# Designing a minibinder for an ArsR family regulator

The target, an ArsR family transcriptional regulator from Actinomycetes: MVVDELPCEDEQTDLLFHALADATRRDIVRRVLVQEASVSALAAHYAMSFAAVQKHVAVLERAHLVVKQRRGREQIVHGHVDALRRAARLLAALEELWRGRADRMAAVLAELDPDGGTPPDAPAPPAAPDGVPA

The starting binder, 71 residues long: SSEDEEIFEENLGDDYEKLRKVDPEKAERFREFALMMLKLSRGNPKLRKRVIKFLKAKADIEYLEAKIDSQ

In silico complex, binder last:
Amino acid sequence: MVVDELPCEDEQTDLLFHALADATRRDIVRRVLVQEASVSALAAHYAMSFAAVQKHVAVLERAHLVVKQRRGREQIVHGHVDALRRAARLLAALEELWRGRADRMAAVLAELDPDGGTPPDAPAPPAAPDGVPA
Amino acid sequence: SSEDEEIFEENLGDDYEKLRKVDPEKAERFREFALMMLKLSRGNPKLRKRVIKFLKAKADIEYLEAKIDSQ
Repeated sequence: MVVDELPCEDEQTDLLFHALADATRRDIVRRVLVQEASVSALAAHYAMSFAAVQKHVAVLERAHLVVKQRRGREQIVHGHVDALRRAARLLAALEELWRGRADRMAAVLAELDPDGGTPPDAPAPPAAPDGVPA
Repeated sequence: SSEDEEIFEENLGDDYEKLRKVDPEKAERFREFALMMLKLSRGNPKLRKRVIKFLKAKADIEYLEAKIDSQ
């Protein structure tokens, strides 16, 4: 019996994978997990406007991947490992689901096709999380 | 298939090598999974593009997790 917990959390899961779909946002997370940084410092590092970096940080903050804290005139961005670990756990679960389908299909085919020719079409990949391009 | 491996190397080779430097076992599991997903997306270019973008994100997330775990 499958417990249907994921639909109740779909909005937060969608925010998480949306945030991680962009390579620049993943690099921002990598940096601030190692060492906190101001929005100004992040803008200086990327070939992007300050406003564009602020938008990336806002997306990350909504997903709980970072926390933004005012320090004087600066906004300091801190990385938050729990949301990243949750993303990794969700991806691992999806991977295991996919591997199980592929293994079952291969076993059935081995019993029906002794020559083991070209594998037939496998099931469609799982739907990408909301953080993968539409 | 050599086609799937060629696509993997062109699109995900750098991601694989980065992960391999931190966690070789995780990198090999990633490669196996990626080749499986590329095989499943044969003949559907739009799906294949989405699969590659997803795999790039997956590799980065796994790299970051592995880096955190190695501290």

The site centres on a nonpolar patch formed by target L20, L84, A87, A88 and L91, bordered by charged R26, R30, R85 and E95. The binder lays helix 3 across this patch, while helix 2 meets target E95, W98 and R99.

All structures and outcomes here are computed predictions, untested by experiment. Each design is compared with the parent sequence, the best one so far, and its substitutions carry forward only if it comes out ahead.

## Design 1

Problem: Binder K39, in helix 2, has no stable contact with the target. What does K39->T do?

Solution: Predicted affinity is lower. Threonine makes no lasting contact either, and binder M37 now rests on target W98. The contacts do not explain the loss.

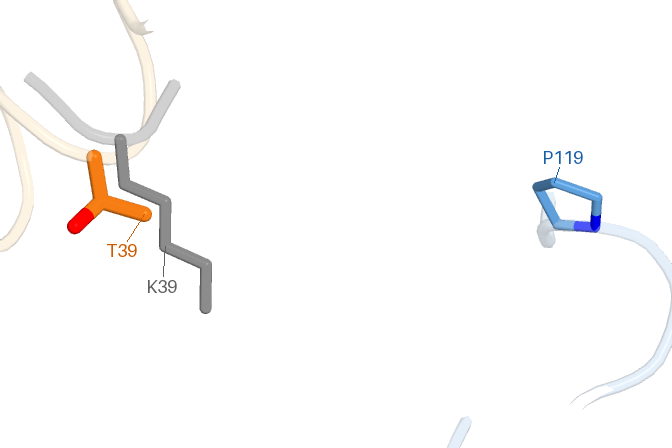
Binder K39->T near target P119, with the old side chain gray, the new one orange and the target's residues blue. In every panel, a dashed line is a polar contact in that particular model; the description keeps to bonds found in a majority of the models.

## Design 2

Problem: Binder K53, in helix 3, grazes target A21. How does K53->M fare?

Solution: It scores below the parent sequence. Methionine also only grazes A21. Binder E65 gains a salt bridge to target R85, but helix 3 loses packing against target A87, A88 and L91, which may be the cost.

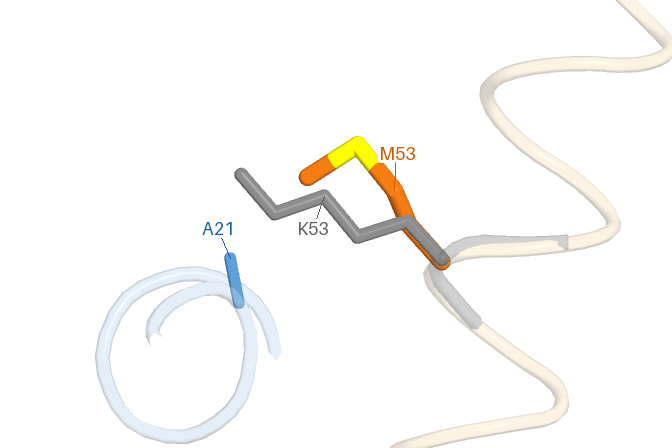
Binder K53->M beside target A21, with the old binder overlaid on the new pose.

## Design 3

Problem: Binder M36, in helix 2, lies against target W98, while K53 and K56 in helix 3 brush target A21 and R26. What follows from M36->F/K53->R/K56->L?

Solution: The combination is predicted to weaken binding greatly. Binder F36 meets target A102 instead of W98, and the other new residues remain marginal. The binder shifts, breaking the salt bridge from its R29 to target E96. The rigid ring may fit poorly, but its effect is not isolated.

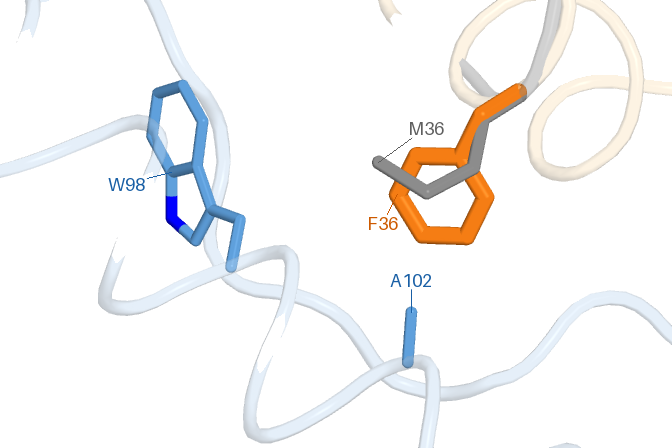
Binder M36->F with target W98 and A102, the old binder overlaid on the new pose.

## Design 4

Problem: Binder F33, in helix 2, rests against target E95. What is the effect of F33->R?

Solution: The predicted effect is negative. Arginine forms salt bridges with target E95 and E96 but sits near positive R99. The binder moves, and its R29 loses its bonds to target E96 and R99. The new charge pairs may merely displace existing ones while adding repulsion.

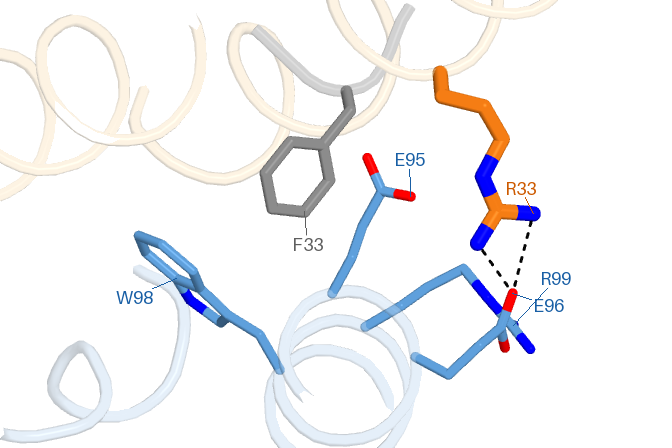
Binder F33->R among target E95, E96, W98 and R99.

## Design 5

Problem: Binder L47, in helix 3, has no regular partner on the target. What happens with L47->F?

Solution: Predicted affinity is essentially unchanged. The ring reaches target loop residues A124 and P125, while binder E32 loses its salt bridge to target R99. Gain and loss may cancel.

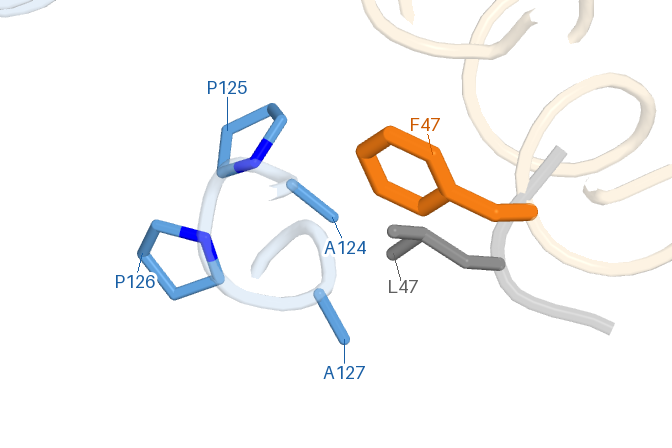
Binder L47->F beside target A124, P125, P126 and A127.

## Design 6

Problem: In helix 3, binder L47 lacks a stable contact and I68 touches target V81. How does L47->A/I68->L compare?

Solution: It comes out ahead in the prediction and becomes the parent sequence. Binder A47 skims target P125, and L68 stays against target V81. Leucine generally suits a helix better than isoleucine, which may help, but the contacts explain little and neither substitution can be credited alone.

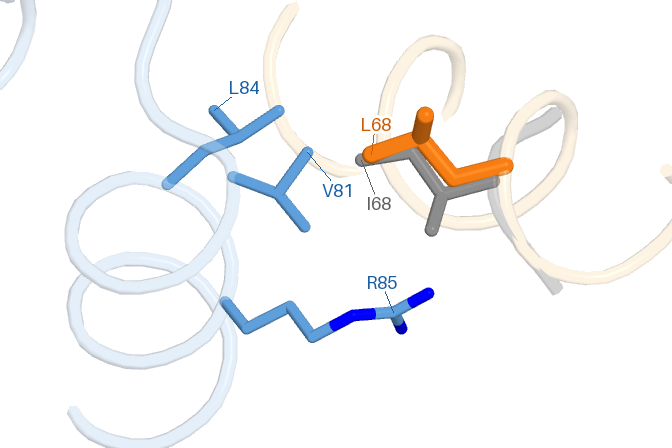
Binder I68->L with target V81, L84 and R85, the old binder overlaid on the new pose.

## Design 7

Problem: Binder F54, in helix 3, leans on target L91. What does F54->Y change?

Solution: The design scores level with the parent sequence. Tyrosine keeps the L91 contact despite a shift in pose, suggesting that its hydroxyl is tolerated but adds little.

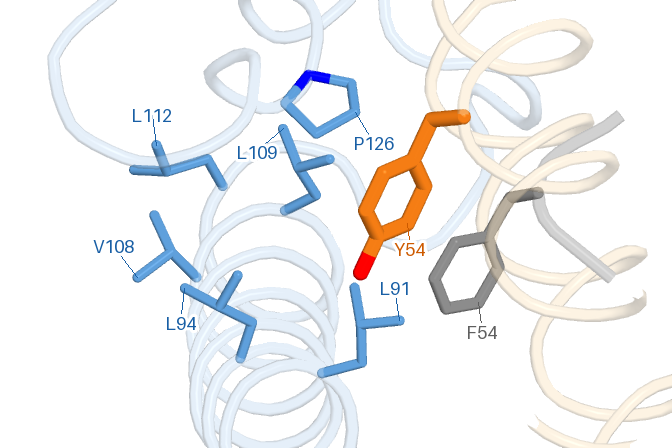
Binder F54->Y with target residues including L91 and L94.

## Design 8

Problem: In the current parent sequence, binder L40 in helix 2 has no lasting contact, and A57 in helix 3 touches target R26. What comes of L40->H/A57->E?

Solution: Predicted affinity is lower. Histidine finds no partner. Glutamate lies against target A21 and R26 without forming a salt bridge, and in the shifted pose binder K53 hydrogen-bonds to the A21 backbone. An unpaired charge at the interface may be costly, though histidine could also contribute.

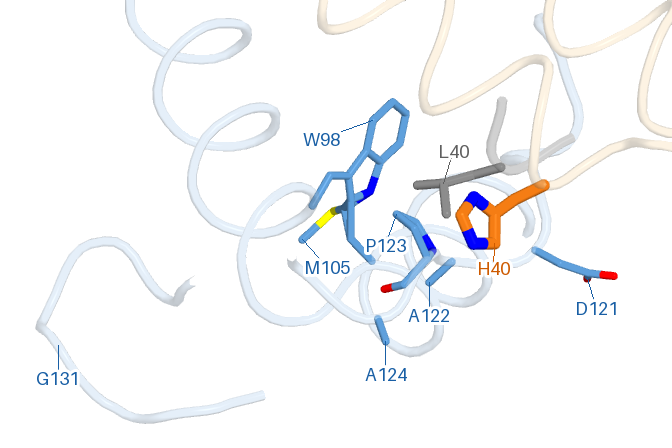
Binder L40->H with target residues including W98, M105 and A122.

## Design 9

Problem: Binder F33 touches target E95 and W98, and binder L40 has no stable partner. Binder K58, in helix 3, lies along target L91 and E95, forming a salt bridge with the latter. How does F33->R/L40->I/K58->R do?

Solution: It falls far behind in the prediction. Both arginines pair with target E95, isoleucine reaches target A102, and the pose changes. Since F33->R is unfavorable alone, it probably explains part of the loss, and the arginines may also compete for E95.

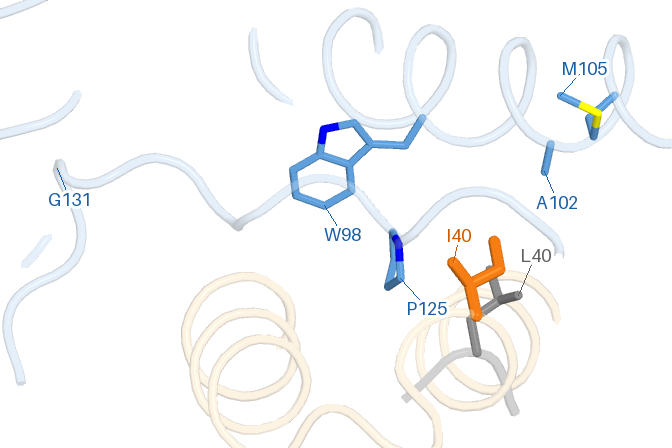
Binder L40->I with target residues including W98, A102 and M105.

## Design 10

Problem: Binder K58 touches target L91 and pairs with E95. What does K58->L do?

Solution: The predicted effect is strongly negative. No reliable pose emerges, so new contacts cannot be read. Lysine offers both a nonpolar stem and a charged tip, and leucine's inability to pair with E95 is a plausible cause.

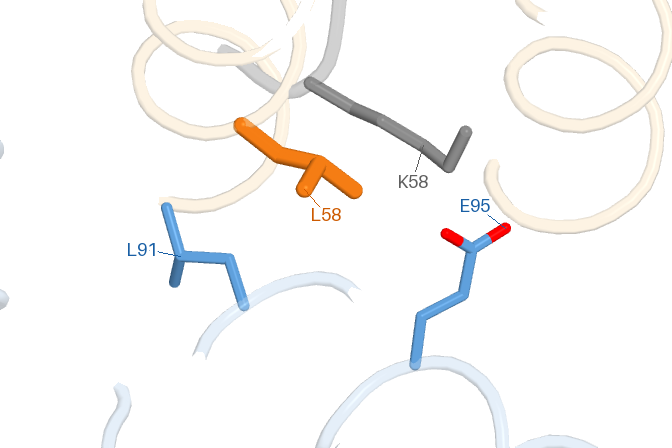
Binder K58->L with target L91 and E95.

## Design 11

Problem: In helix 3, binder D60 forms a salt bridge with target R26, and binder L68 touches target V81. What results from D60->S/L68->I?

Solution: The pair is predicted to weaken binding. Serine touches R26 without the charge pair, and isoleucine only brushes target V81, L84 and R85. The shifted binder gains some contacts elsewhere, but looser contact at either substituted position could outweigh them.

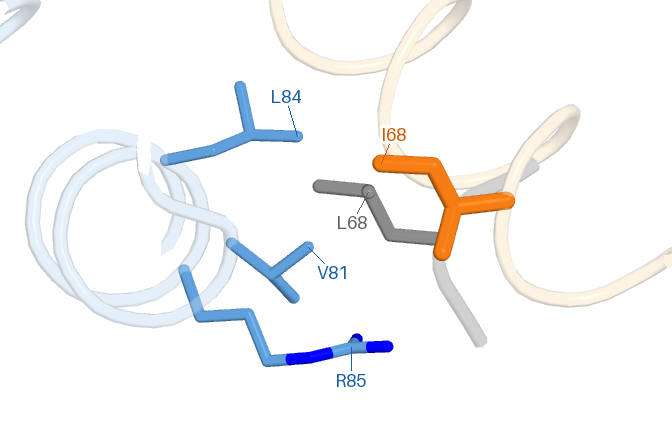
Binder L68->I near target V81, L84 and R85.

## Design 12

Problem: In helix 3, binder I61 sits among target L20, A87, A88 and L91, and binder E62 is near the like charge of target E95. Binder L40 lacks a partner. How does L40->M/I61->L/E62->M fare?

Solution: It scores far below the parent sequence. Binder M40 reaches target A102, M62 makes no stable contact, and L61 trades target A88 for L84. Removing the repulsion does not rescue the design. Shape at position 61 may matter, although the three effects cannot be separated.

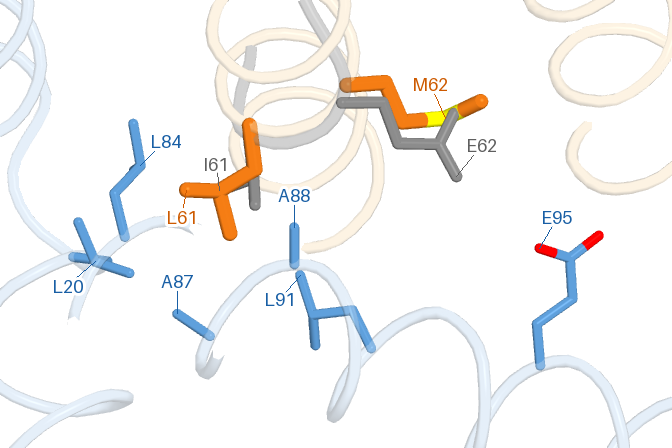
Binder I61->L/E62->M with target L20, L84, A87, A88, L91 and E95.

## Design 13

Problem: Binder D60 lies against target R26 and pairs with its charge. What is the effect of D60->L?

Solution: Predicted affinity is higher, making this the parent sequence. Leucine contacts target L20, R26 and R30. Elsewhere, binder D15 pairs with target R30 and binder F54 reaches target F17. Nonpolar packing against L20 and the arginine stems appears to be worth more here than the salt bridge.

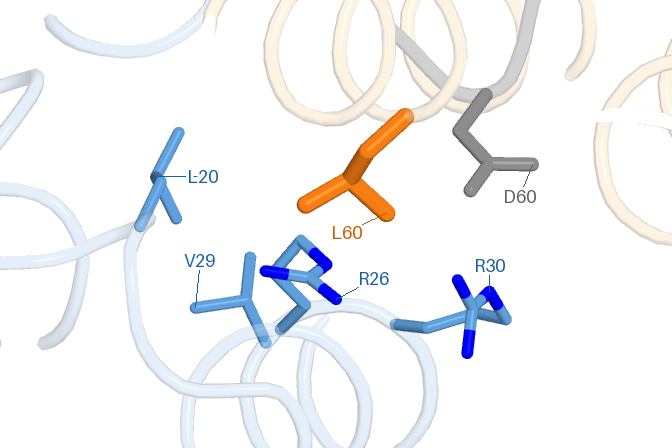
Binder D60->L among target L20, R26, V29 and R30.

## Design 14

Problem: Binder K18 in helix 1 and Y63 in helix 3 both touch target R30, while binder K49 in helix 3 grazes target A134. What happens with K18->R/K49->D/Y63->E?

Solution: The predicted effect is about neutral. Binder E63 forms a salt bridge with target R30, but binder D15 loses its own as the pose shifts, perhaps an even trade. Binder R18 keeps a like charge near R30, and D49 has no stable contact.

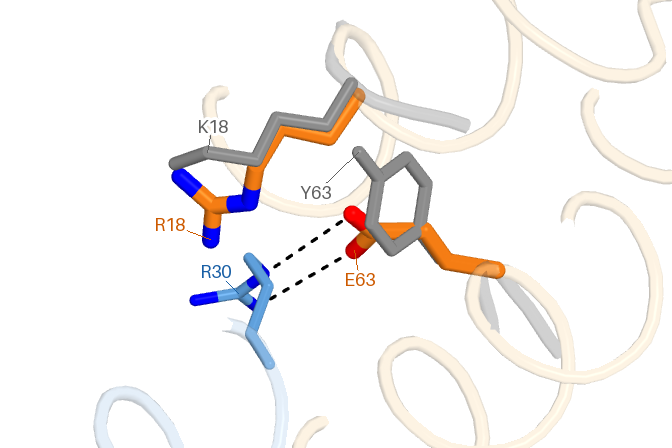
Binder K18->R/Y63->E around target R30.

## Design 15

Problem: Binder I61 now nestles among target L20, L84, A87, A88 and L91. What does I61->W do?

Solution: Predicted affinity is much lower. Tryptophan lies on target L84, R85 and A88, away from L20, A87 and L91. The binder moves, and its R29 loses bonds to target E95 and R99. The ring is probably too large for this pocket.

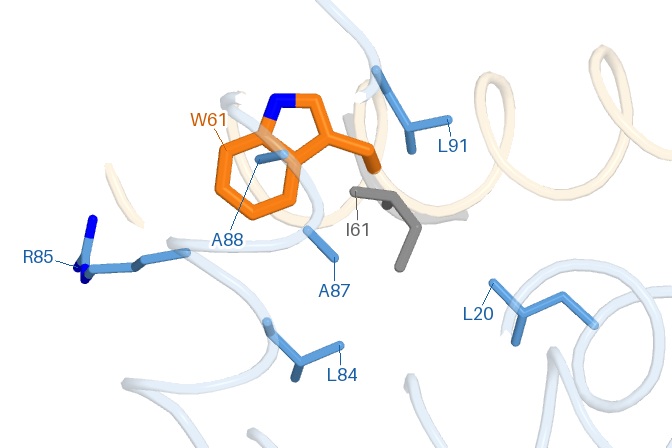
Binder I61->W with target L20, L84, R85, A87, A88 and L91.

## Design 16

Problem: Binder D14 and L19, in helix 1, have no stable target contacts, and binder Y63 rests on target R30. How does D14->E/L19->F/Y63->E compare?

Solution: It scores above the parent sequence and replaces it. Binder E63 both packs against target R30 and pairs with it. Binder E14 and F19 still lack partners, but neighboring D15 and K18 now form salt bridges with target R26 and D27, respectively. Since Y63->E also appears in a neutral design, the helix 1 substitutions may help by repositioning that helix, though none is tested alone.

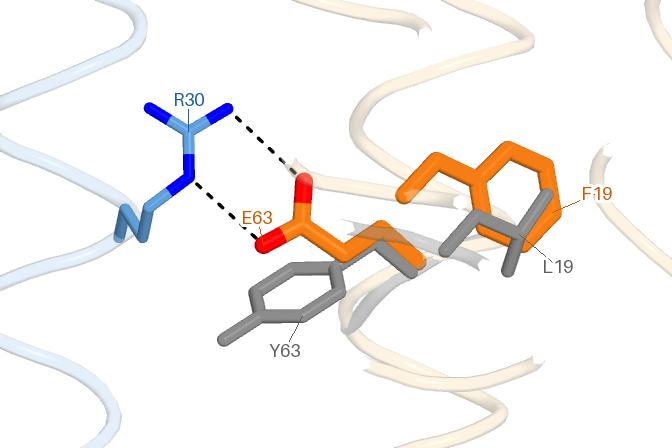
Binder L19->F/Y63->E with target R30.

## Design 17

Problem: In helix 3, binder R50 touches target A128, and binder L68 now meets target L33, V81 and R85. What follows from R50->K/L68->A?

Solution: The design comes out behind in the prediction. Lysine adds contacts with target P129 and V132, but alanine loses those of leucine, and binder E65 no longer pairs with target R85. Lost packing at position 68 seems the likelier cause.

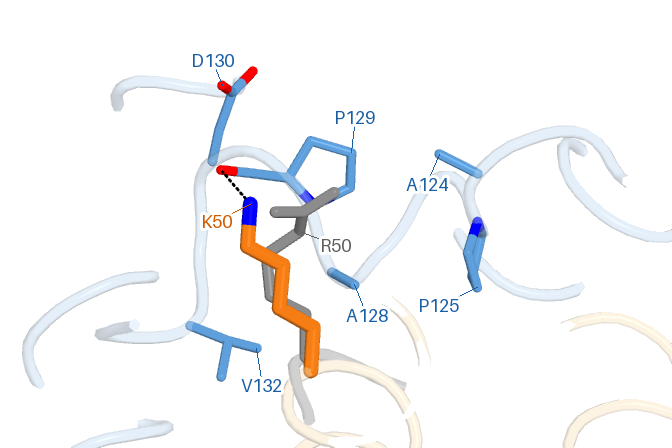
Binder R50->K with target residues including A128, P129 and V132.

## Design 18

Problem: Binder K18 pairs with target D27, binder loop residue R42 brushes target T118 and D121, and binder L60 contacts target L20, R26, V29 and R30. What comes of K18->R/R42->K/L60->F?

Solution: These substitutions are predicted to weaken binding. Binder R18 loses the D27 bridge while staying near positive R30, and K42 has no stable partner. Phenylalanine keeps leucine's contacts, but binder L64 and L68 leave target L33. Either the ring's bulk or the lost bridge could be responsible.

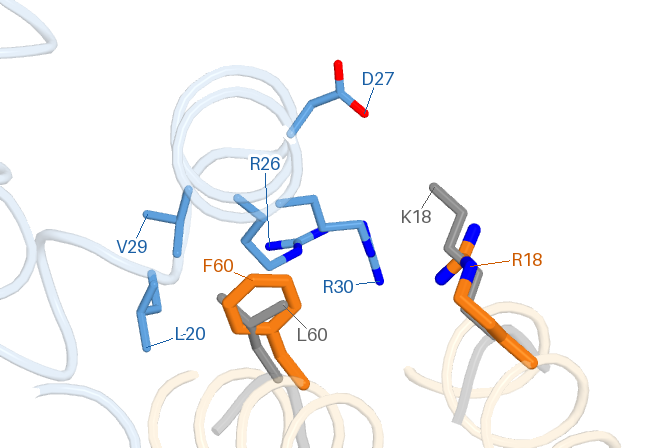
Binder K18->R/L60->F with target L20, R26, D27, V29 and R30.

## What the target wants from a binder

The best sequence overall is that of design 16: SSEDEEIFEENLGEDYEKFRKVDPEKAERFREFALMMLKLSRGNPKARKRVIKFLKAKALIEELEAKLDSQ

It carries D14->E/L19->F/L47->A/D60->L/Y63->E/I68->L, scores far above the starting binder and has a confidently predicted interface.

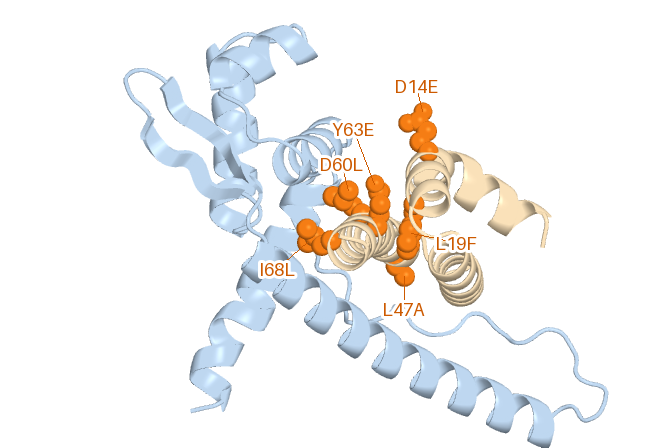
The final complex, with the target pale blue, the binder pale orange and the side chains that differ from the start as orange spheres.

The predictions favor a nonpolar face on binder helix 3, made of F54, A57, L60, I61, L64 and L68. The clearest gain is leucine at 60, against target L20 and the stems of R26 and R30. Binder position 61 does best with isoleucine among the residues tried, and 54 accepts phenylalanine or tyrosine. Leucine at 68 and alanine at 57 also appear preferred, though that evidence comes from combined substitutions.

Around this face, the predictions favor complementary charges, especially binder K58 opposite target E95. In the final model, binder E63 pairs with target R30, binder E65 and D69 with target R85, and binder D15 and K18 with target R26 and D27. Nonpolar F33, M36 and M37 on binder helix 2 cover target E95, W98 and R99.

The predictions argue against a bulky ring at binder position 61, removing the charge at 58, and arginine at 33. They also favor keeping binder K39 and K53, despite their scant initial contacts. An added salt bridge is no guarantee of higher predicted affinity, so each one is best weighed against the contacts it displaces.